Interviewer: The target is a DUF302 domain-containing protein from an unclassified Synechococcus, with this sequence: MLAVLDLGDSLRSKGINFSEQCQVFEVCNPQQAAYVLSKDMKLTMALPCRISVFTEAGQTRIGMIRPEGMLSNLSTEPGLIELAHDVESATTAIIQAAAI

The starting nanobody, numbered sequentially along its chain, is: QVQLVESGGGLVQAGGSLRLACIASGRTISTFDMAWFRQAPGKEREFVAAITRGSDSTYYGESVKGRFTISRDNAKNTVYLQMNRLKPEDTAVYFCAANDRDYVYPFSPRAFNFWGQGTQVTVSS

Here is the predicted structure of the unmutated complex.
């Protein structure tokens, strides 16, 4: 885990009446990130993977946009598709473990 | 949209095996995360197994890990659940489910937006 952005607190600290909790967790595997960027530097726009924890309709939820979808929209390199599968599998496992 | 039809349920003695199939029509299953859920009388739907699009990574509920195997055959547009070493507590209606959304949630019923009608599995002691 690289960083945490508490977006909800950030909005409230600026005087916005925002009632929900909203945190964004940046998740980074340095070796995978280096490989991705070695293929195409513009893929930095899709890094790092972000997992959100937030409230909605009285419930706490955790989720992320599929990393494979984001990477494949930016590049067609064959090695990146395989890596995207690995990244998505690892982050999906984190999300499933956190739901226990 | 996609229609999901389960088959392969039935009555089996404890220790036995069954293989469930979920045949999809309307769309190809390669674009979905696919899952099996089950519901025993008086209980909520319980996650059994999932296989994700792209990587075909598999996930299992704790109570079935090591006994059940999920797989998919894209050519037949079919997802399978191989159930081995069945126990009476595996008795339930088994549902096939699919998800085509571009985000990932924990594997719960709300994470899946397409559902089959279910097939009954009964394991006698």
């Amino acid at each position: 885990m690289l960083a945490v952005l508490d977006l909800g607190d950030s909005l409230r600290s600026k005087g916005i009446n925002f009632s929900e909790q909203c945190q964004v967790f940046e998740v980074c595997n340095p070796q995978q990130a280096a490989y991705v960027l070695s293929k195409d530097m513009k893929l930095t726009m899709a890094l790092p993977c972000r997992i959100s924890v937030f409230t909605e309709a009285g419930q706490t939820r955790i989720g992320m946009i599929r990393p494979e979808g984001m990477l494949s929209n930016l590049s067609t390199e064959p090695g990146l598709i395989e890596l995207a599968h690995d990244v998505e599998s690892a982050t999906t496992a984190i999300i499933q473990a956190a739901a226990i | 949209q996609v229609q999901l039809v389960e088959s392969g349920g039935g009555l089996v003695q404890a220790g036995g095996s069954l293989r469930l199939a979920c045949i999809a029509s309307g769309r190809t299953i390669s674009t979905f995360d696919m899952a099996w859920f089950r519901q025993a009388p008086g209980k909520e739907r319980e996650f059994v197994a999932a296989i994700t699009r792209g990587s075909d990574s598999t996930y299992y509920g704790e109570s079935v890990k090591g006994r059940f195997t999920i797989s998919r055959d894209n050519a037949k547009n079919t997802v399978y659940l191989q159930m081995n070493r069945l126990k009476p507590e595996d008795t339930a209606v088994y549902f096939c489910a699919a998800n085509d959304r571009d985000y990932v949630y924990p594997f719960s019923p709300r994470a899946f937006n397409f559902w089959g009608q279910g097939t009954q599995v009964t394991v006698s002691s």

Designer: However plausible they look, all the structures and binding effects here are computed rather than measured.

Interviewer: What happens with R53->D + Y59->L + R110->S in the binder?

Designer: Predicted binding is greatly reduced from the starting design, our initial reference. There, CDR2's R53 lies against target R66 despite their like charges, Y59 rests on target T92 and Q96, and CDR3's R110 hydrogen-bonds to target Q59. The candidate has no reliable placement, so the responsible change is unclear.

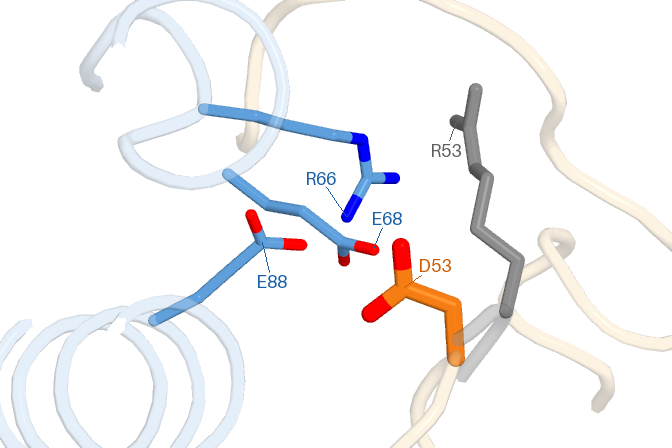
R53->D near target R66, E68 and E88, with the old side chain gray, the new one orange and target residues blue. Dashes in these pictures mark polar contacts in a single prediction; the text follows the consensus of the predictions, so the two can differ.

Interviewer: And G54->M + Y103->R + F107->L?

Designer: The calculation strongly disfavors it. In the reference, binder G54 and Y103 only graze the target, while F107 leans on target Q96. Methionine may crowd a spot that glycine fits, and arginine may repel target R66, but without a dependable model of the complex these are guesses.

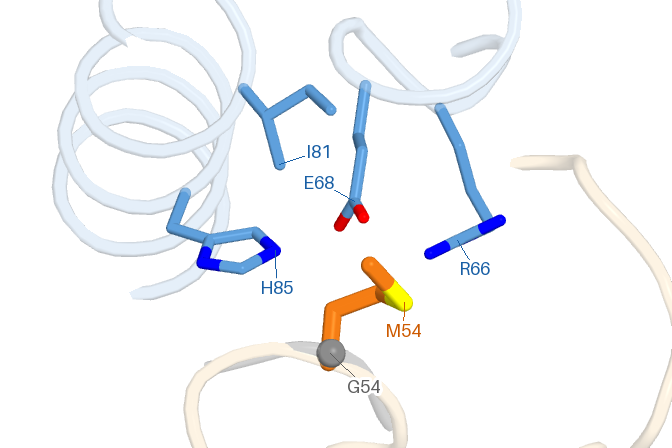
G54->M overlaid on the reference pose, near target R66, E68, I81 and H85.

Interviewer: What about S57->D + Y103->L?

Designer: Predicted binding is improved, and this becomes the reference. Binder D57 keeps serine's hydrogen bond to target S89. L103 settles against target I65, which tyrosine only brushed, a sensible hydrophobic pairing. Binder D102 also gains a salt bridge to target R66, and V104 now touches that arginine. Either change could be responsible.

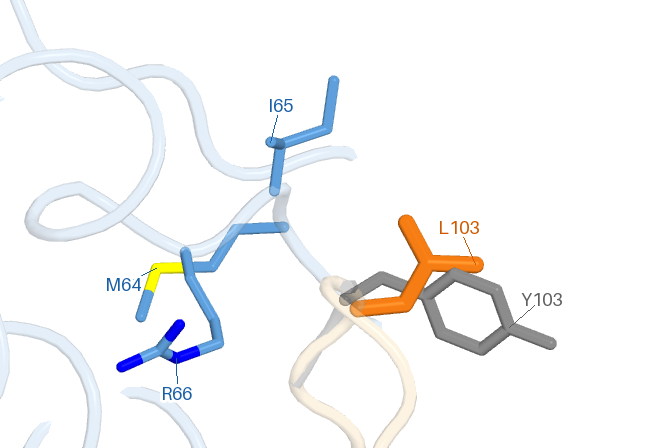
Y103->L beside target M64, I65 and R66.

Interviewer: How does T31->I + P106->I + R110->G fare?

Designer: It is heavily disfavored by the calculation. Binder position 31 has no persistent contact either way. I106 keeps proline's contacts with target I62, I95 and A99 and adds a backbone hydrogen bond to I62. However, G110 nearly loses touch with target R61, and binder V104 and Y105 lose some packing. Removing the long arginine may outweigh the new bond.

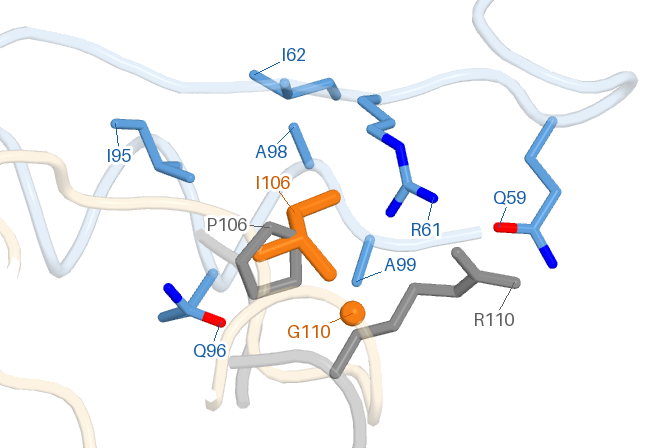
P106->I + R110->G with target Q59, R61, I62, I95, Q96, A98 and A99.

Interviewer: And P106->H alone?

Designer: The calculation favors it, so H106 is carried forward. Unlike proline, histidine has a backbone NH, and the main chain now hydrogen-bonds to target I62. The residue lies against target I95, Q96 and I100 and bonds to the backbone of A98. Isoleucine also makes the I62 bond, so histidine's advantage may be a ring that can both pack and hydrogen-bond. Meanwhile, binder D33 replaces D102 as the salt-bridge partner of target R66.

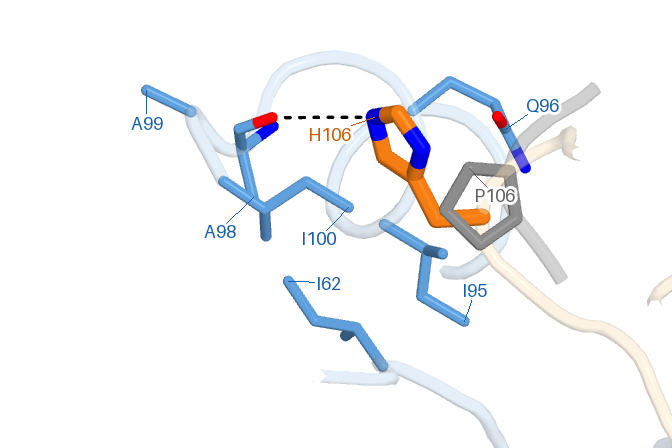
P106->H among target I62, I95, Q96, A98, A99 and I100.

Interviewer: What comes of R53->D + G54->L + D102->I?

Designer: A large reduction in predicted binding, with no trustworthy pose. In the reference, binder R53 rests on target R66, G54 skims target H85, and D102 pairs with the backbone of R66. Aspartate looks like a better charge match for R66, but any such benefit fails to show in this combination.

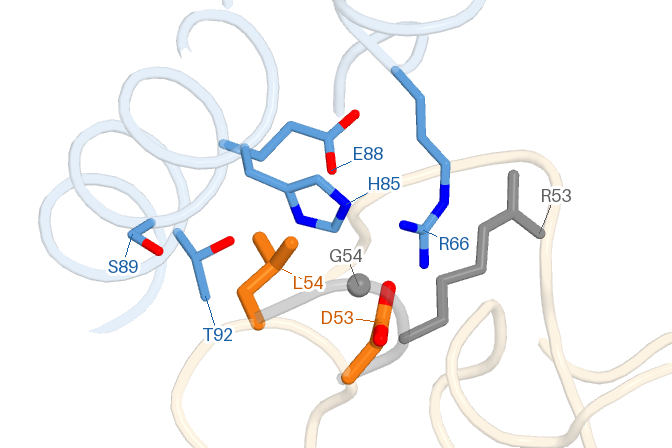
R53->D + G54->L near target R66, H85, E88, S89 and T92.

Interviewer: How about V104->W + R110->N?

Designer: Predicted binding is sharply reduced. Binder W104 keeps valine's backbone bond to target M64 and its packing, even adding a hydrogen bond to target T92. N110 still touches target R61 but loses arginine's polar links to E56, Q59 and R61. Binder Y59 and L103 also lose packing. The bulky tryptophan may displace its neighbors, or the missing arginine may be the cost.

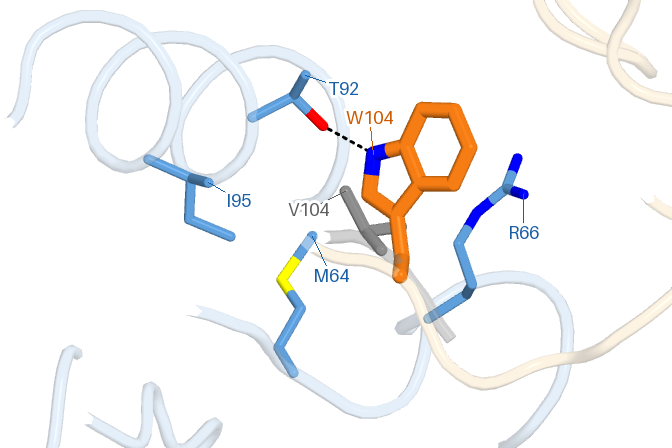
V104->W beside target M64, R66, T92 and I95.

Interviewer: What does Y59->V do by itself?

Designer: The calculation disfavors it by a wide margin. The binder's tyrosine spans T92, A93 and Q96 on a target helix, whereas valine reaches only Q96. Binder H106 also loses its bond to target A98. I infer that this stretch of helix needs a broad side chain to cover it.

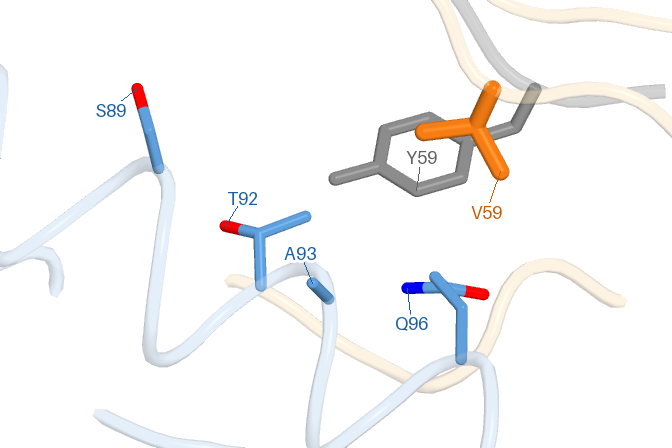
Y59->V facing target S89, T92, A93 and Q96.

Interviewer: And V104->L?

Designer: Predicted binding is essentially unchanged, so the reference keeps valine. Leucine preserves the backbone bond to target M64 and the packing against M64, R66 and T92, and also reaches I95. The site seems to accept a slightly larger aliphatic residue without rewarding it.

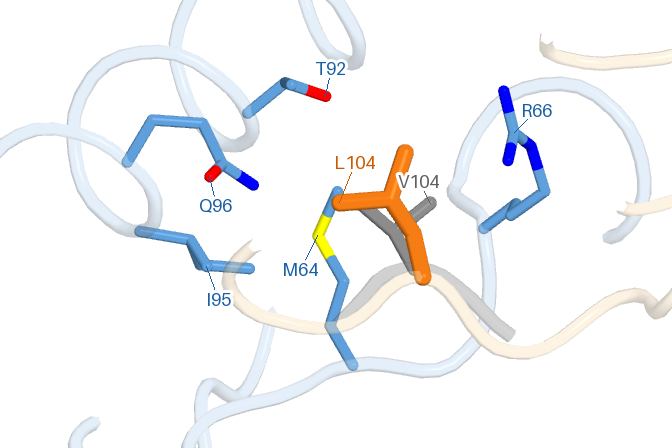
V104->L among target M64, R66, T92, I95 and Q96.

Interviewer: What is the result of T52->Y?

Designer: It is strongly disfavored in the calculation. The binder's threonine hardly meets target T92, while tyrosine presses against it and hydrogen-bonds to target Q96. Yet binder V104 loses T92, and R110 loses its links to target E56. The larger ring may make local contacts at the expense of how CDR3 sits.

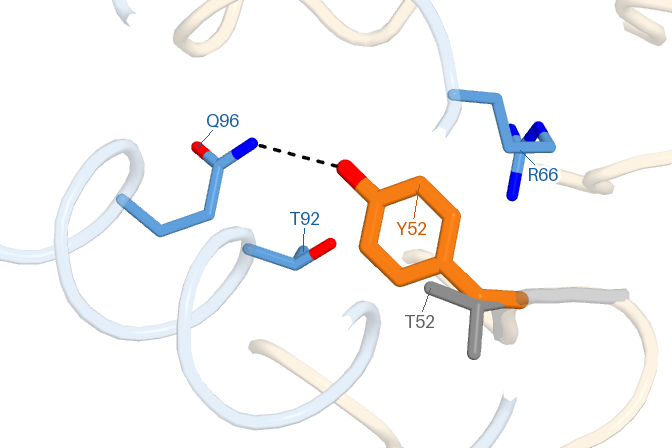
T52->Y near target R66, T92 and Q96.

Interviewer: What about D33->T + F107->Y?

Designer: This leaves predicted binding about level, and neither change is kept. T33 in CDR1 gives up the salt bridge to target R66, but binder D102 takes it over, which may compensate. Y107 meets target Q96 just as phenylalanine does, through packing and a backbone hydrogen bond.

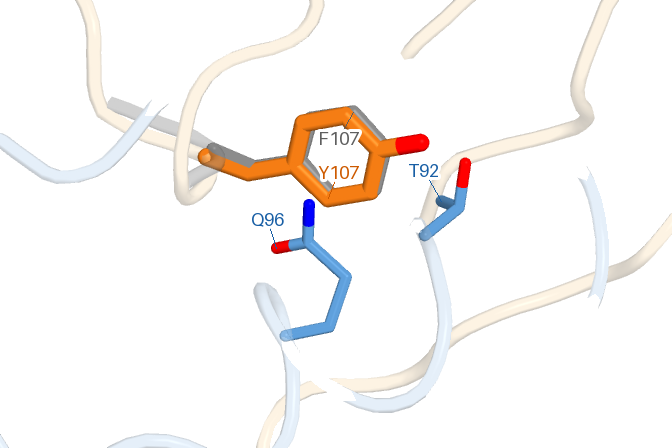
F107->Y beside target T92 and Q96.

Interviewer: And G54->L + Y59->Q + L103->M?

Designer: Predicted binding is much reduced, and the candidate cannot be placed with confidence. The changes add bulk near target H85, remove the ring covering target T92, A93 and Q96, and replace the leucine against target I65. Losing the ring fits the valine result at binder position 59, but the other changes may contribute.

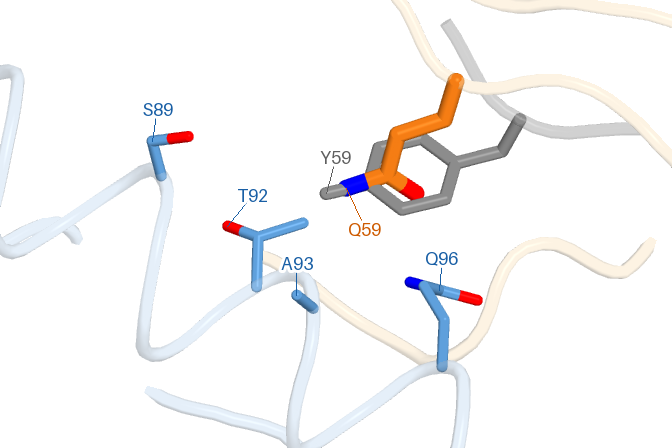
Y59->Q facing target S89, T92, A93 and Q96.

Interviewer: How does S55->R + Y59->F + R101->S come out?

Designer: It is favored by the calculation and becomes the reference. Binder R55 trades serine's hydrogen bond to target S89 for salt bridges to E82 and D86, a bond to the E82 backbone and packing on H85. F59 covers the same helix residues as tyrosine, so the hydroxyl seems dispensable. S101 makes a backbone hydrogen bond with target R66, which the old arginine scarcely touched, and binder R53 gains a salt bridge to target E68. Better charge matching plausibly offsets a few contacts lost elsewhere, though no change can be credited alone.

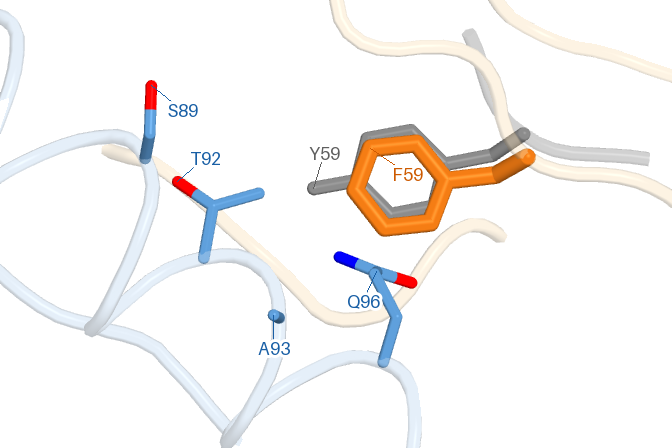
Y59->F against target S89, T92, A93 and Q96.

Interviewer: What happens with R53->I + N99->R?

Designer: Predicted binding is steeply reduced. Binder I53 loses the salt bridge to target E68 and most contact with R66. R99 puts a positive charge close to target R66, where asparagine was neutral and only just in reach. Binder F59 and Y105 also lose contacts with target Q96. Exchanging an attraction for a repulsion is a likely explanation.

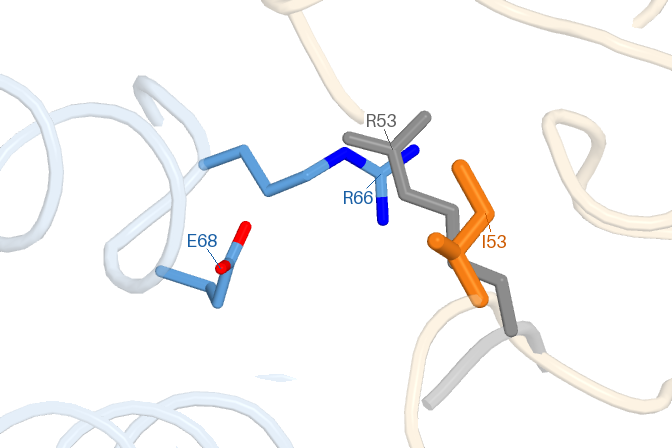
R53->I near target R66 and E68.

Interviewer: And D33->E + S101->Q + D102->I?

Designer: The calculation weighs heavily against it and yields no credible pose. All three binder positions engage target R66 in the reference, D33 by a salt bridge and the others through backbone bonds. Longer or branched side chains might disturb that arrangement, but there are no new contacts to confirm it.

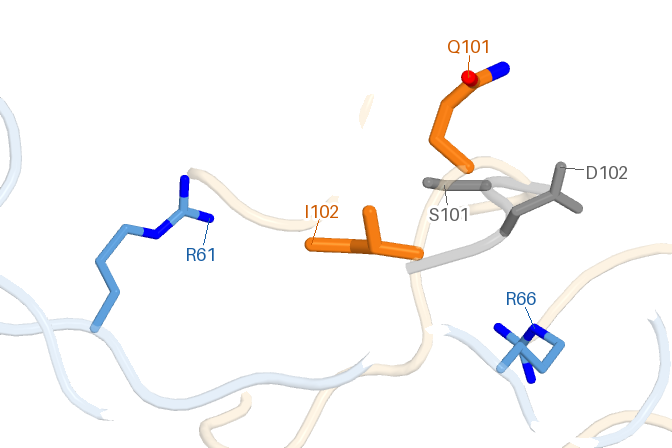
D102->I + S101->Q overlaid on the reference pose, with target R61 and R66.

Interviewer: What about D102->Y + F107->N + R110->E?

Designer: Again predicted binding is greatly reduced, with the placement uncertain. The changes remove an acid near target R66 and the ring against target Q96, and reverse the charge that pairs with target E56. Each could hurt, and their effects cannot be separated.

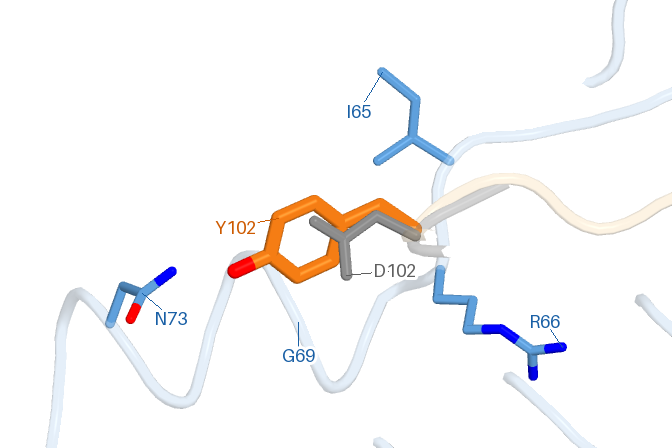
D102->Y near target I65, R66, G69 and N73.

Interviewer: Which design is best overall?

Designer: The one carrying S55->R + S57->D + Y59->F + R101->S + Y103->L + P106->H. Its predicted binding is greatly improved over the start, and its interface is modelled with confidence.

Its sequence is: QVQLVESGGGLVQAGGSLRLACIASGRTISTFDMAWFRQAPGKEREFVAAITRGRDDTFYGESVKGRFTISRDNAKNTVYLQMNRLKPEDTAVYFCAANDSDLVYHFSPRAFNFWGQGTQVTVSS

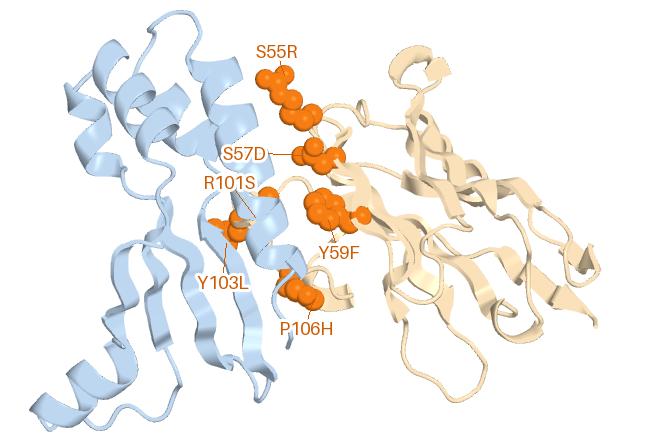
The final complex, with the target pale blue, the binder pale orange and the changed side chains as orange spheres.

Interviewer: What does this target want from a binder?

Designer: The predictions favor a CDR3 that pairs its backbone with target I62, M64 and R66, through binder positions 106, 104 and 102. Histidine suits 106, valine or leucine suits 104, and leucine at 103 meets target I65. They also favor aromatic rings at binder 59 and 107, against the helix carrying target Q96.

Around that core, the favored design matches charges: binder R55 with target E82 and D86, R53 with E68, R110 with E56, and an acid at binder 33 or 102 with target R66. Binder D57 and S101 add hydrogen bonds to target S89 and R66.

The clearest things to avoid are valine at binder 59 and tyrosine at 52, each disfavored alone. Every candidate that replaces binder R53, G54, D102 or R110 also has much lower predicted binding, though always alongside other changes, so keeping those residues is a precaution.